# Nanobody mutations at an acidic surface of a HicB-like antitoxin

The surface covered by the nanobody was largely helical and rich in acidic side chains, with hydrophobic residues among them and a stretch of strand alongside. It belonged to a bacterial protein containing a HicB-like antitoxin domain.

Target sequence: MAIILKERATALTAIVEPSDGKYVIVCPELDLAAEGDTLEAAFEDLIEMAIDYAEQYMEEYDRFSQSPNRAAHAPFIQAIHAMGSKEHVKTLFT

Starting nanobody sequence: QVQLVESGGGVVQPGRSLRLSCAASGFISRSSILGWYRQAPGKQRELVASIRKGDGITNYADSVKGRFTISRDNSKNTMYLQMNSLKPEDTAVYYCAKWMRMNVDQLYYWGQGTQVTVSS

Folding the sequences together gives this model.
């Protein structure tokens, strides 16, 4: 079993809920939620939020990784940061 | 890393106009909100105007509606605040900000601030 299986062990979840004529999509591993008029728009927004969050997390890694509310996010943040592109980050979601 | 740099502050007489600029760099998601806060001496920092990157939805404080306009240029690297009909109560340090609404809070980047002084 190769490095790819280890990267899938940090896979992210996208949970979709229809809400008031829109779609809410939640990533519980990072405590992120996005909303959109279509599922595709909500998912794209979630991916961009994850990348945005990961960049800020890595800038202040020691502070965020020691915070009780954010410490558990660290393995997923590191996986996102390592991917290098939005298309590769999408592959982390199951 | 996101960086925000304000410019355009200064001293003006009441009734005049100023245009603030905020040059943004780094990755900014579609769900990000860009905007202006201001803080007068002895007062809390308050939201003035905001614009969401993905759809351009704007929001304004009641005290500035009809006088201030937030916009982005087509390059999407610079945000503007057009401030017309300025009043002495608009005197404050104006901060460019970028934030993302998280599930339970908001995560901010701040600029250094630019002073706006409206005096007769």
């Amino acid at each position: 079993m190769a490095i790819i299986l280890k990267e899938r062990a940090t896979a992210l979840t996208a949970i979709v809920e229809p809400s008031d004529g829109k779609y809410v999509i939640v990533c519980p591993e990072l405590d992120l939620a996005a909303e959109g008029d279509t599922l595709e728009a909500a998912f794209e927004d979630l991916i961009e939020m994850a990348i945005d969050y990961a960049e800020q997390y890595m800038e202040e890694y020691d502070r965020f990784s020691q915070s009780p509310n954010r410490a558990a996010h660290a393995p997923f943040i590191q996986a996102i940061h390592a991917m290098g592109s939005k298309e590769h980050v999408k592959t982390l979601f199951t | 890393q996101v960086q925000l740099v304000e410019s355009g502050g200064g001293v003006v007489q009441p009734g005049r106009s100023l245009r603030l600029s905020c040059a943004a760099s780094g990755f900014i998601s579609r769900s990000s909100i860009l905007g202006w806060y201001r803080q007068a001496p002895g007062k809390q920092r308050e939201l003035v105007a905001s614009i969401r990157k993905g759809d351009g939805i704007t929001n304004y404080a009641d005290s500035v509606k009809g006088r201030f306009t937030i916009s982005r240029d087509n390059s999407k690297n610079t945000m503007y605040l057009q401030m017309n009909s300025l009043k002495p109560e608009d005197t404050a340090v104006y901060y460019c900000a970028k934030w993302m609404r998280m599930n339970v809070d908001q995560l901010y980047y701040w600029g250094q601030g630019t002073q706006v002084t409206v005096s007769s």

Residues are numbered sequentially along each chain, without an antibody numbering scheme. The binder's CDR1 loop lay against target residues D45, E48, M49 and D52, while its CDR3 loop extended across target L32, M49, D52, Y53, Q56, F64 and R70. Each mutant was made from the running best, initially the starting design, and compared with it. All structures and binding outcomes here were predicted by computation, and none came from an assay.

## 1. M102F

When M102F was introduced, the prediction was for impaired binding. Binder M102, in CDR3, had rested against target L32 and Y53. A rigid ring may have fitted there less easily than a flexible methionine, but the mutant could not be placed reliably enough to confirm this.

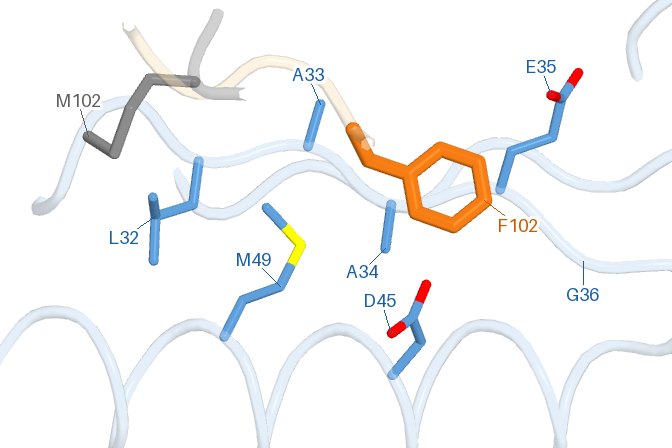
M102F laid onto the earlier pose, with the old side chain in gray, the new one in orange and target residues, including L32, A33 and M49, in blue. Dashes in these pictures mark polar contacts in a single prediction; the text follows the consensus of the predictions, so the two can differ.

## 2. S29D

In silico, the affinity of the S29D mutant declined relative to the running best. The CDR1 serine had sat against target E48 and D52 and formed a hydrogen bond to D52. No dependable pose emerged for the aspartate, although repulsion from those acidic neighbors was a likely cause of the decline.

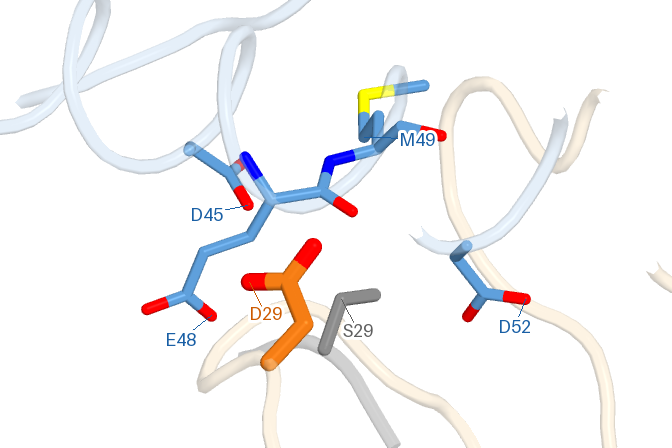
S29D superimposed on the earlier pose, beside target D45, E48, M49 and D52.

## 3. Y108L

With Y108L in the binder, affinity was expected to fall. This CDR3 tyrosine had bonded to target Q56 through its backbone, which leucine could in principle also do. The old contact therefore did not explain the loss, and the mutant's position on the target was uncertain.

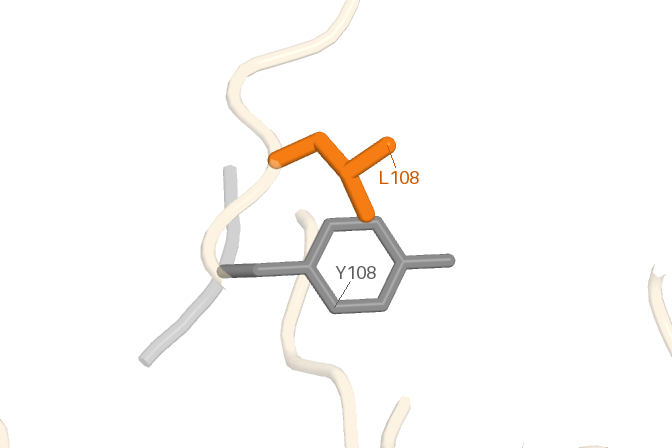
Y108L, with no target residue near enough to be drawn.

## 4. R30K

The computed verdict on R30K was a roughly equivalent binder. The mutation preserved a positive charge in CDR1, while the residue's backbone hydrogen bond moved from target E48 to D45. Elsewhere the binder gained contacts with target D31 and N69 but lost others, including the salt bridge from its D105 to target R70. These changes may have offset one another, and the starting design remained the running best.

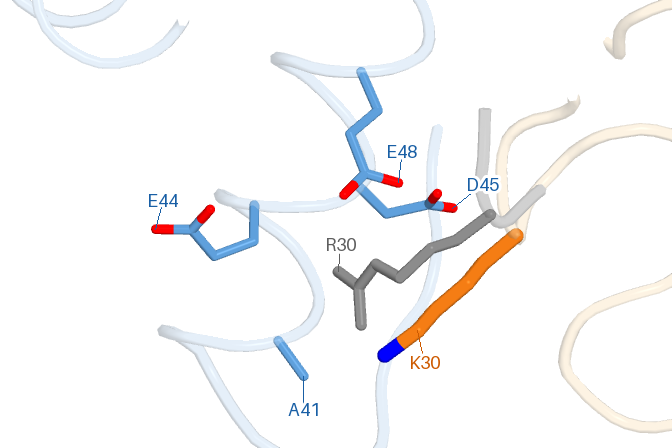
R30K near target A41, E44, D45 and E48.

## 5. V104K

Introducing V104K improved predicted binding. The CDR3 valine had made no lasting contact with the target, whereas lysine lay against target D31 and formed a salt bridge with it. The neighboring binder residue, N103, also gained a hydrogen bond between its backbone and that of D31. Farther away, binder Q1 gained a backbone hydrogen bond to target E55, and binder Y109 lost its packing against target E59.

A long, positive side chain probably helped fasten this part of the loop to the acidic strand residue. V104K was carried forward.

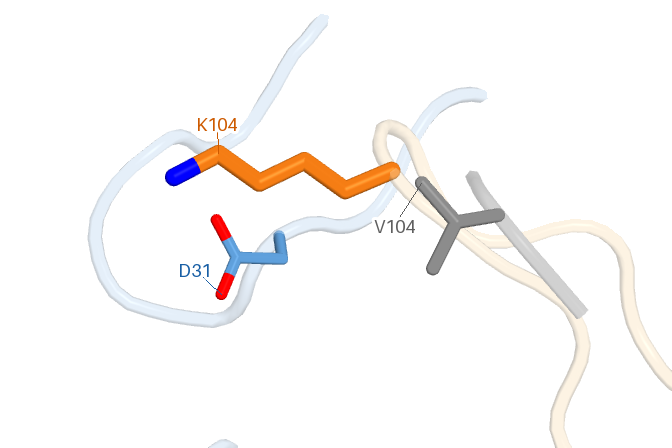
V104K beside target D31.

## 6. S29Y

The modelled affinity of the S29Y mutant dropped far below that of the running best. In that design, binder S29 nestled against target E48, M49 and D52, hydrogen bonding to D52 through both backbone and side chain. The mutant had no trustworthy pose, but tyrosine was plausibly too large for a site that suited serine.

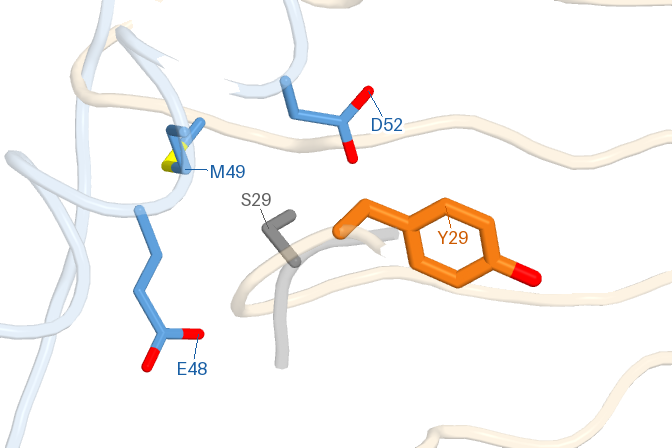
S29Y laid onto the earlier pose, with target E48, M49 and D52.

## 7. S29I

A binder carrying S29I was predicted to lose a great deal of affinity. Isoleucine lacked the hydroxyl that serine had offered target D52, and its branch near the backbone may have crowded target E48 and M49. This remained an inference, since the new complex could not be modelled with confidence.

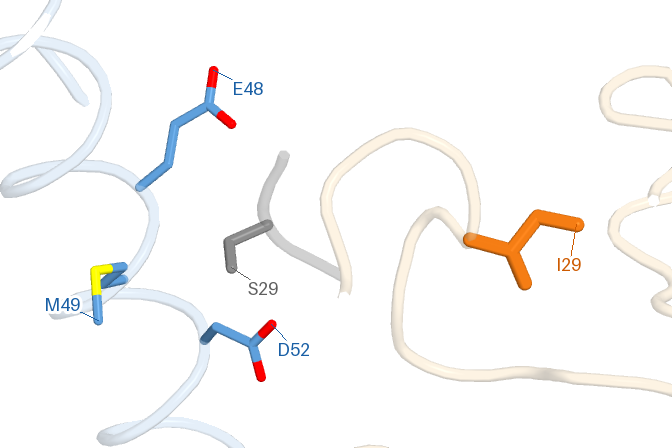
S29I overlaid on the earlier pose, next to target E48, M49 and D52.

## 8. L107Y

For L107Y, the predicted verdict was a severely impaired binder. The CDR3 leucine had packed against target Y53, Q56 and F64, a partly aromatic patch well suited to an aliphatic side chain. Tyrosine's contacts could not be established, but its greater length and polar tip may both have been hard to accommodate.

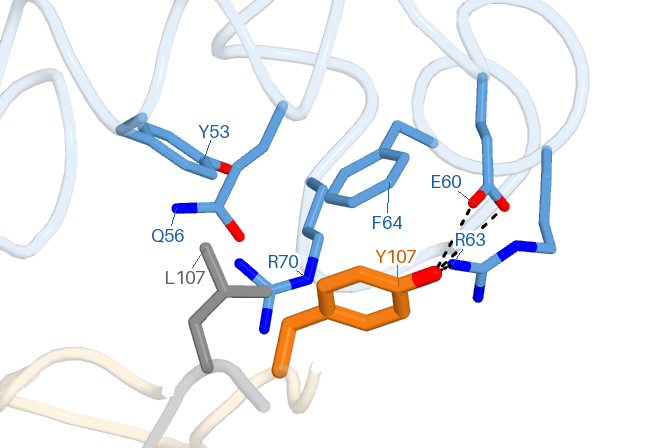
L107Y among target residues including Y53, Q56, F64 and R70.

## 9. I28N

When I28N was introduced, computed binding weakened. The CDR1 isoleucine had only grazed target D52, while asparagine made a backbone hydrogen bond to it. Binder R30 and S31 also gained backbone hydrogen bonds to target D45. However, binder F27 no longer packed against target E48, and binder S29 lost its packing and side-chain hydrogen bond with D52. The rearrangement apparently cost more than the new bonds returned.

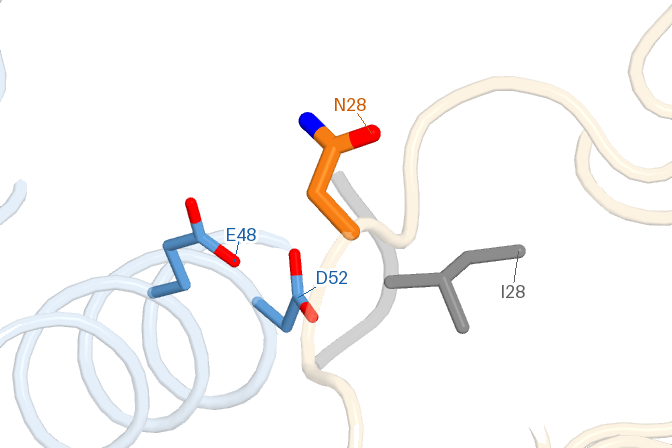
I28N near target E48 and D52, with the old binder laid onto the new pose.

## 10. M100H

In the calculations, M100H lowered affinity relative to the running best. Binder M100, in CDR3, had lain across target M49, D52 and Y53. The mutant yielded no reliable arrangement, though a stiffer, more polar histidine probably matched the nonpolar faces of M49 and Y53 less well.

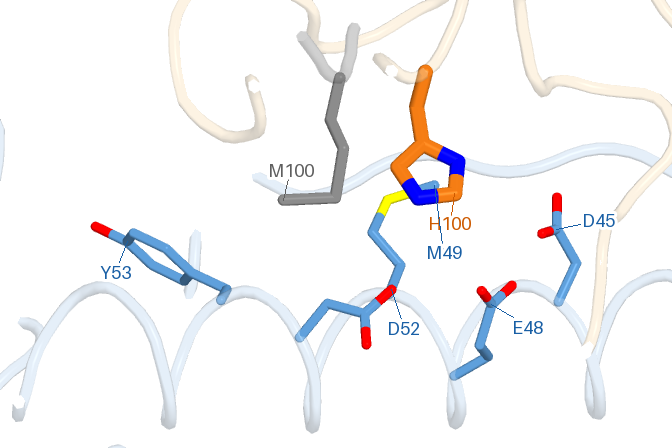
M100H with target residues including M49, D52 and Y53.

## 11. L107H

With L107H, the binder's affinity was expected to fall sharply. Histidine put a polar ring where leucine had met target Y53, Q56 and F64, and the resulting pose was unresolved. Taken with L107Y, this suggested that the patch preferred leucine's shape and nonpolar character to a ring bearing polar atoms.

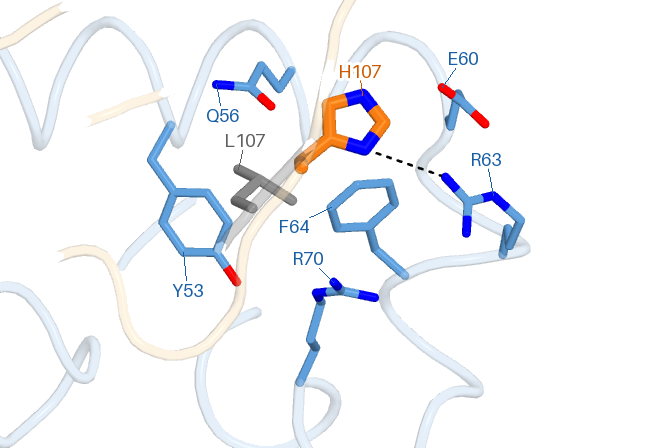
L107H near target residues including Y53, Q56 and F64.

## 12. I28Q

The I28Q mutant was computed to be an impaired binder. It could not be positioned with confidence, and isoleucine's marginal contact with target D52 offered little explanation. Because both amide replacements fared worse, binder I28 may have served to support the shape of CDR1.

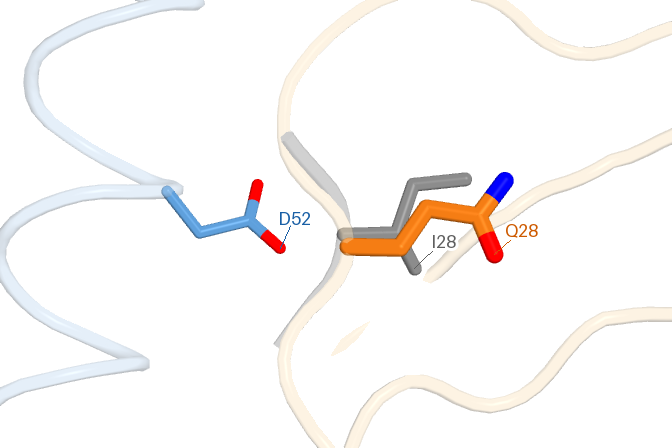
I28Q superimposed on the earlier pose, beside target D52.

## 13. S29E

Introducing S29E impaired predicted binding. Glutamate still touched target D52, but lacked serine's hydrogen bonds to it and its packing against target E48 and M49. Binder R30 lost its backbone hydrogen bond to E48, and binder Q1 lost contacts with target E55 and E59.

A new salt bridge from binder R101 to target E35 and a backbone hydrogen bond from binder D105 to target R70 evidently did not compensate. All the replacements at position 29 were consistent with a need for a small, uncharged hydrogen bond donor.

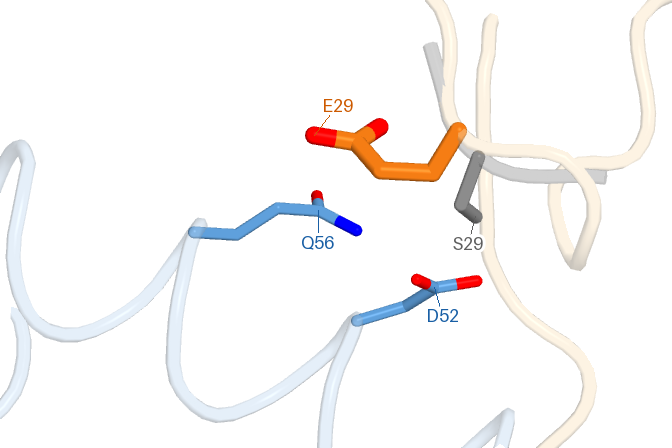
S29E near target D52 and Q56, with the old binder laid onto the new pose.

## 14. M100N

In silico, the affinity of the M100N mutant declined steeply from the running best. Short, polar asparagine was probably unable to reproduce methionine's packing across target M49, D52 and Y53, although no credible pose was available to show what it did instead.

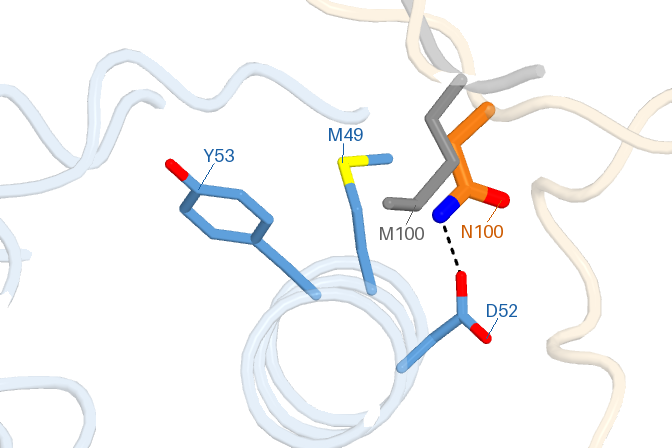
M100N beside target M49, D52 and Y53.

## 15. M100Y

A binder carrying M100Y was predicted to have lower affinity. Tyrosine kept the contact with target M49 and formed a hydrogen bond to D52, but gave up methionine's packing against D52 and Y53. The binder gained contacts with target E35 and N69, while its S29 lost part of its hold on target E48 and D52 and its Q1 no longer packed against target E59. As with histidine and asparagine, added polarity seemed a poor exchange for flexible hydrophobic packing.

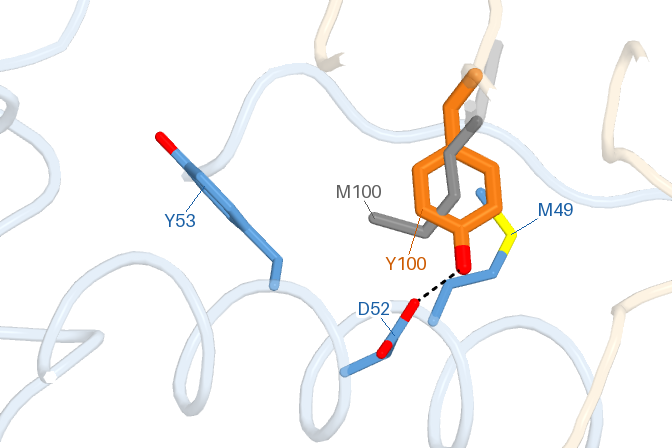
M100Y with target M49, D52 and Y53.

## 16. N103I

The computed verdict on N103I was an improved binder. The CDR3 asparagine had touched target D31 and shared a backbone-to-backbone hydrogen bond with it. Isoleucine retained these interactions and extended the packing to target L32 and A33.

Since the hydrogen bond belonged to the main chain, it did not require a polar side chain, and the gain probably came from covering the strand's nonpolar residues. N103I joined V104K in the running best.

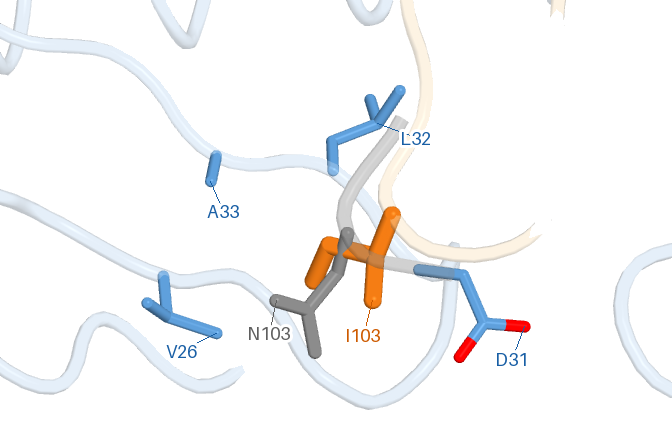
N103I beside target V26, D31, L32 and A33.

## 17. Q106V

When Q106V was introduced, predicted binding improved. At this CDR3 position, glutamine and valine alike only brushed target R70, and the contact gained lay in another loop, where binder R30 packed against target D45. The local contacts did not explain the result, although a β-branched valine might have steadied CDR3. Q106V was carried forward.

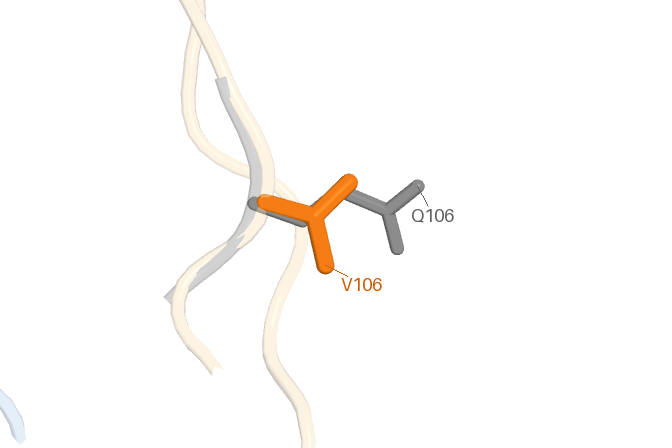
Q106V, with no target residue close enough to appear.

## 18. I103M

The modelled affinity of the I103M mutant was about on par with the running best. Methionine preserved the main-chain hydrogen bond with target D31 and the packing against D31, L32 and A33, and also reached target V26. Meanwhile, binder R30 lost both a salt bridge to target E48 and a presumably unfavorable approach to the positive target residue K86. Either hydrophobic side chain appeared to suit the strand, and isoleucine was retained.

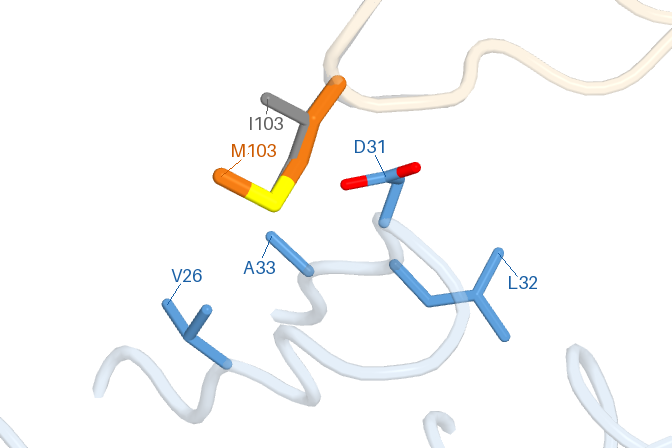
I103M beside target V26, D31, L32 and A33.

## The final design

The best design overall carried N103I+V104K+Q106V. It was predicted to bind far better than the starting design, and its interface was modelled with moderate confidence.

Final nanobody sequence: QVQLVESGGGVVQPGRSLRLSCAASGFISRSSILGWYRQAPGKQRELVASIRKGDGITNYADSVKGRFTISRDNSKNTMYLQMNSLKPEDTAVYYCAKWMRMIKDVLYYWGQGTQVTVSS

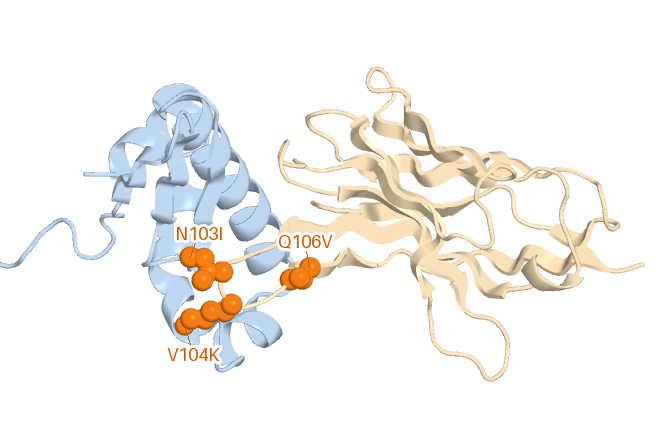
The whole final complex, with the target in pale blue, the binder in pale orange and the side chains of N103I+V104K+Q106V as orange spheres.

## What this target wants from a binder

Along the target's acidic helix, the predictions favored close packing and hydrogen bond donors around D52. Binder S29 and S32 supplied hydrogen bonds to that residue and K98 a salt bridge, while binder F27 packed alongside and R30 paired with target E48. Position 29 did best as a small serine. In CDR3, the preferred side chains were flexible methionines at 100 and 102 and leucine at 107, which together covered target L32, M49, Y53 and F64.

At the target's strand, the predictions favored a hydrophobic residue at binder position 103, either isoleucine or methionine, and a positive lysine at 104 to pair with target D31. They also preferred I28, V106 and Y108 in the binder, even though those side chains made little direct contact with the target.

The changes to avoid, by the same predictions, were acidic or bulky residues at binder position 29, amides at 28, polar or aromatic replacements at 100, phenylalanine at 102, polar rings at 107 and leucine at 108.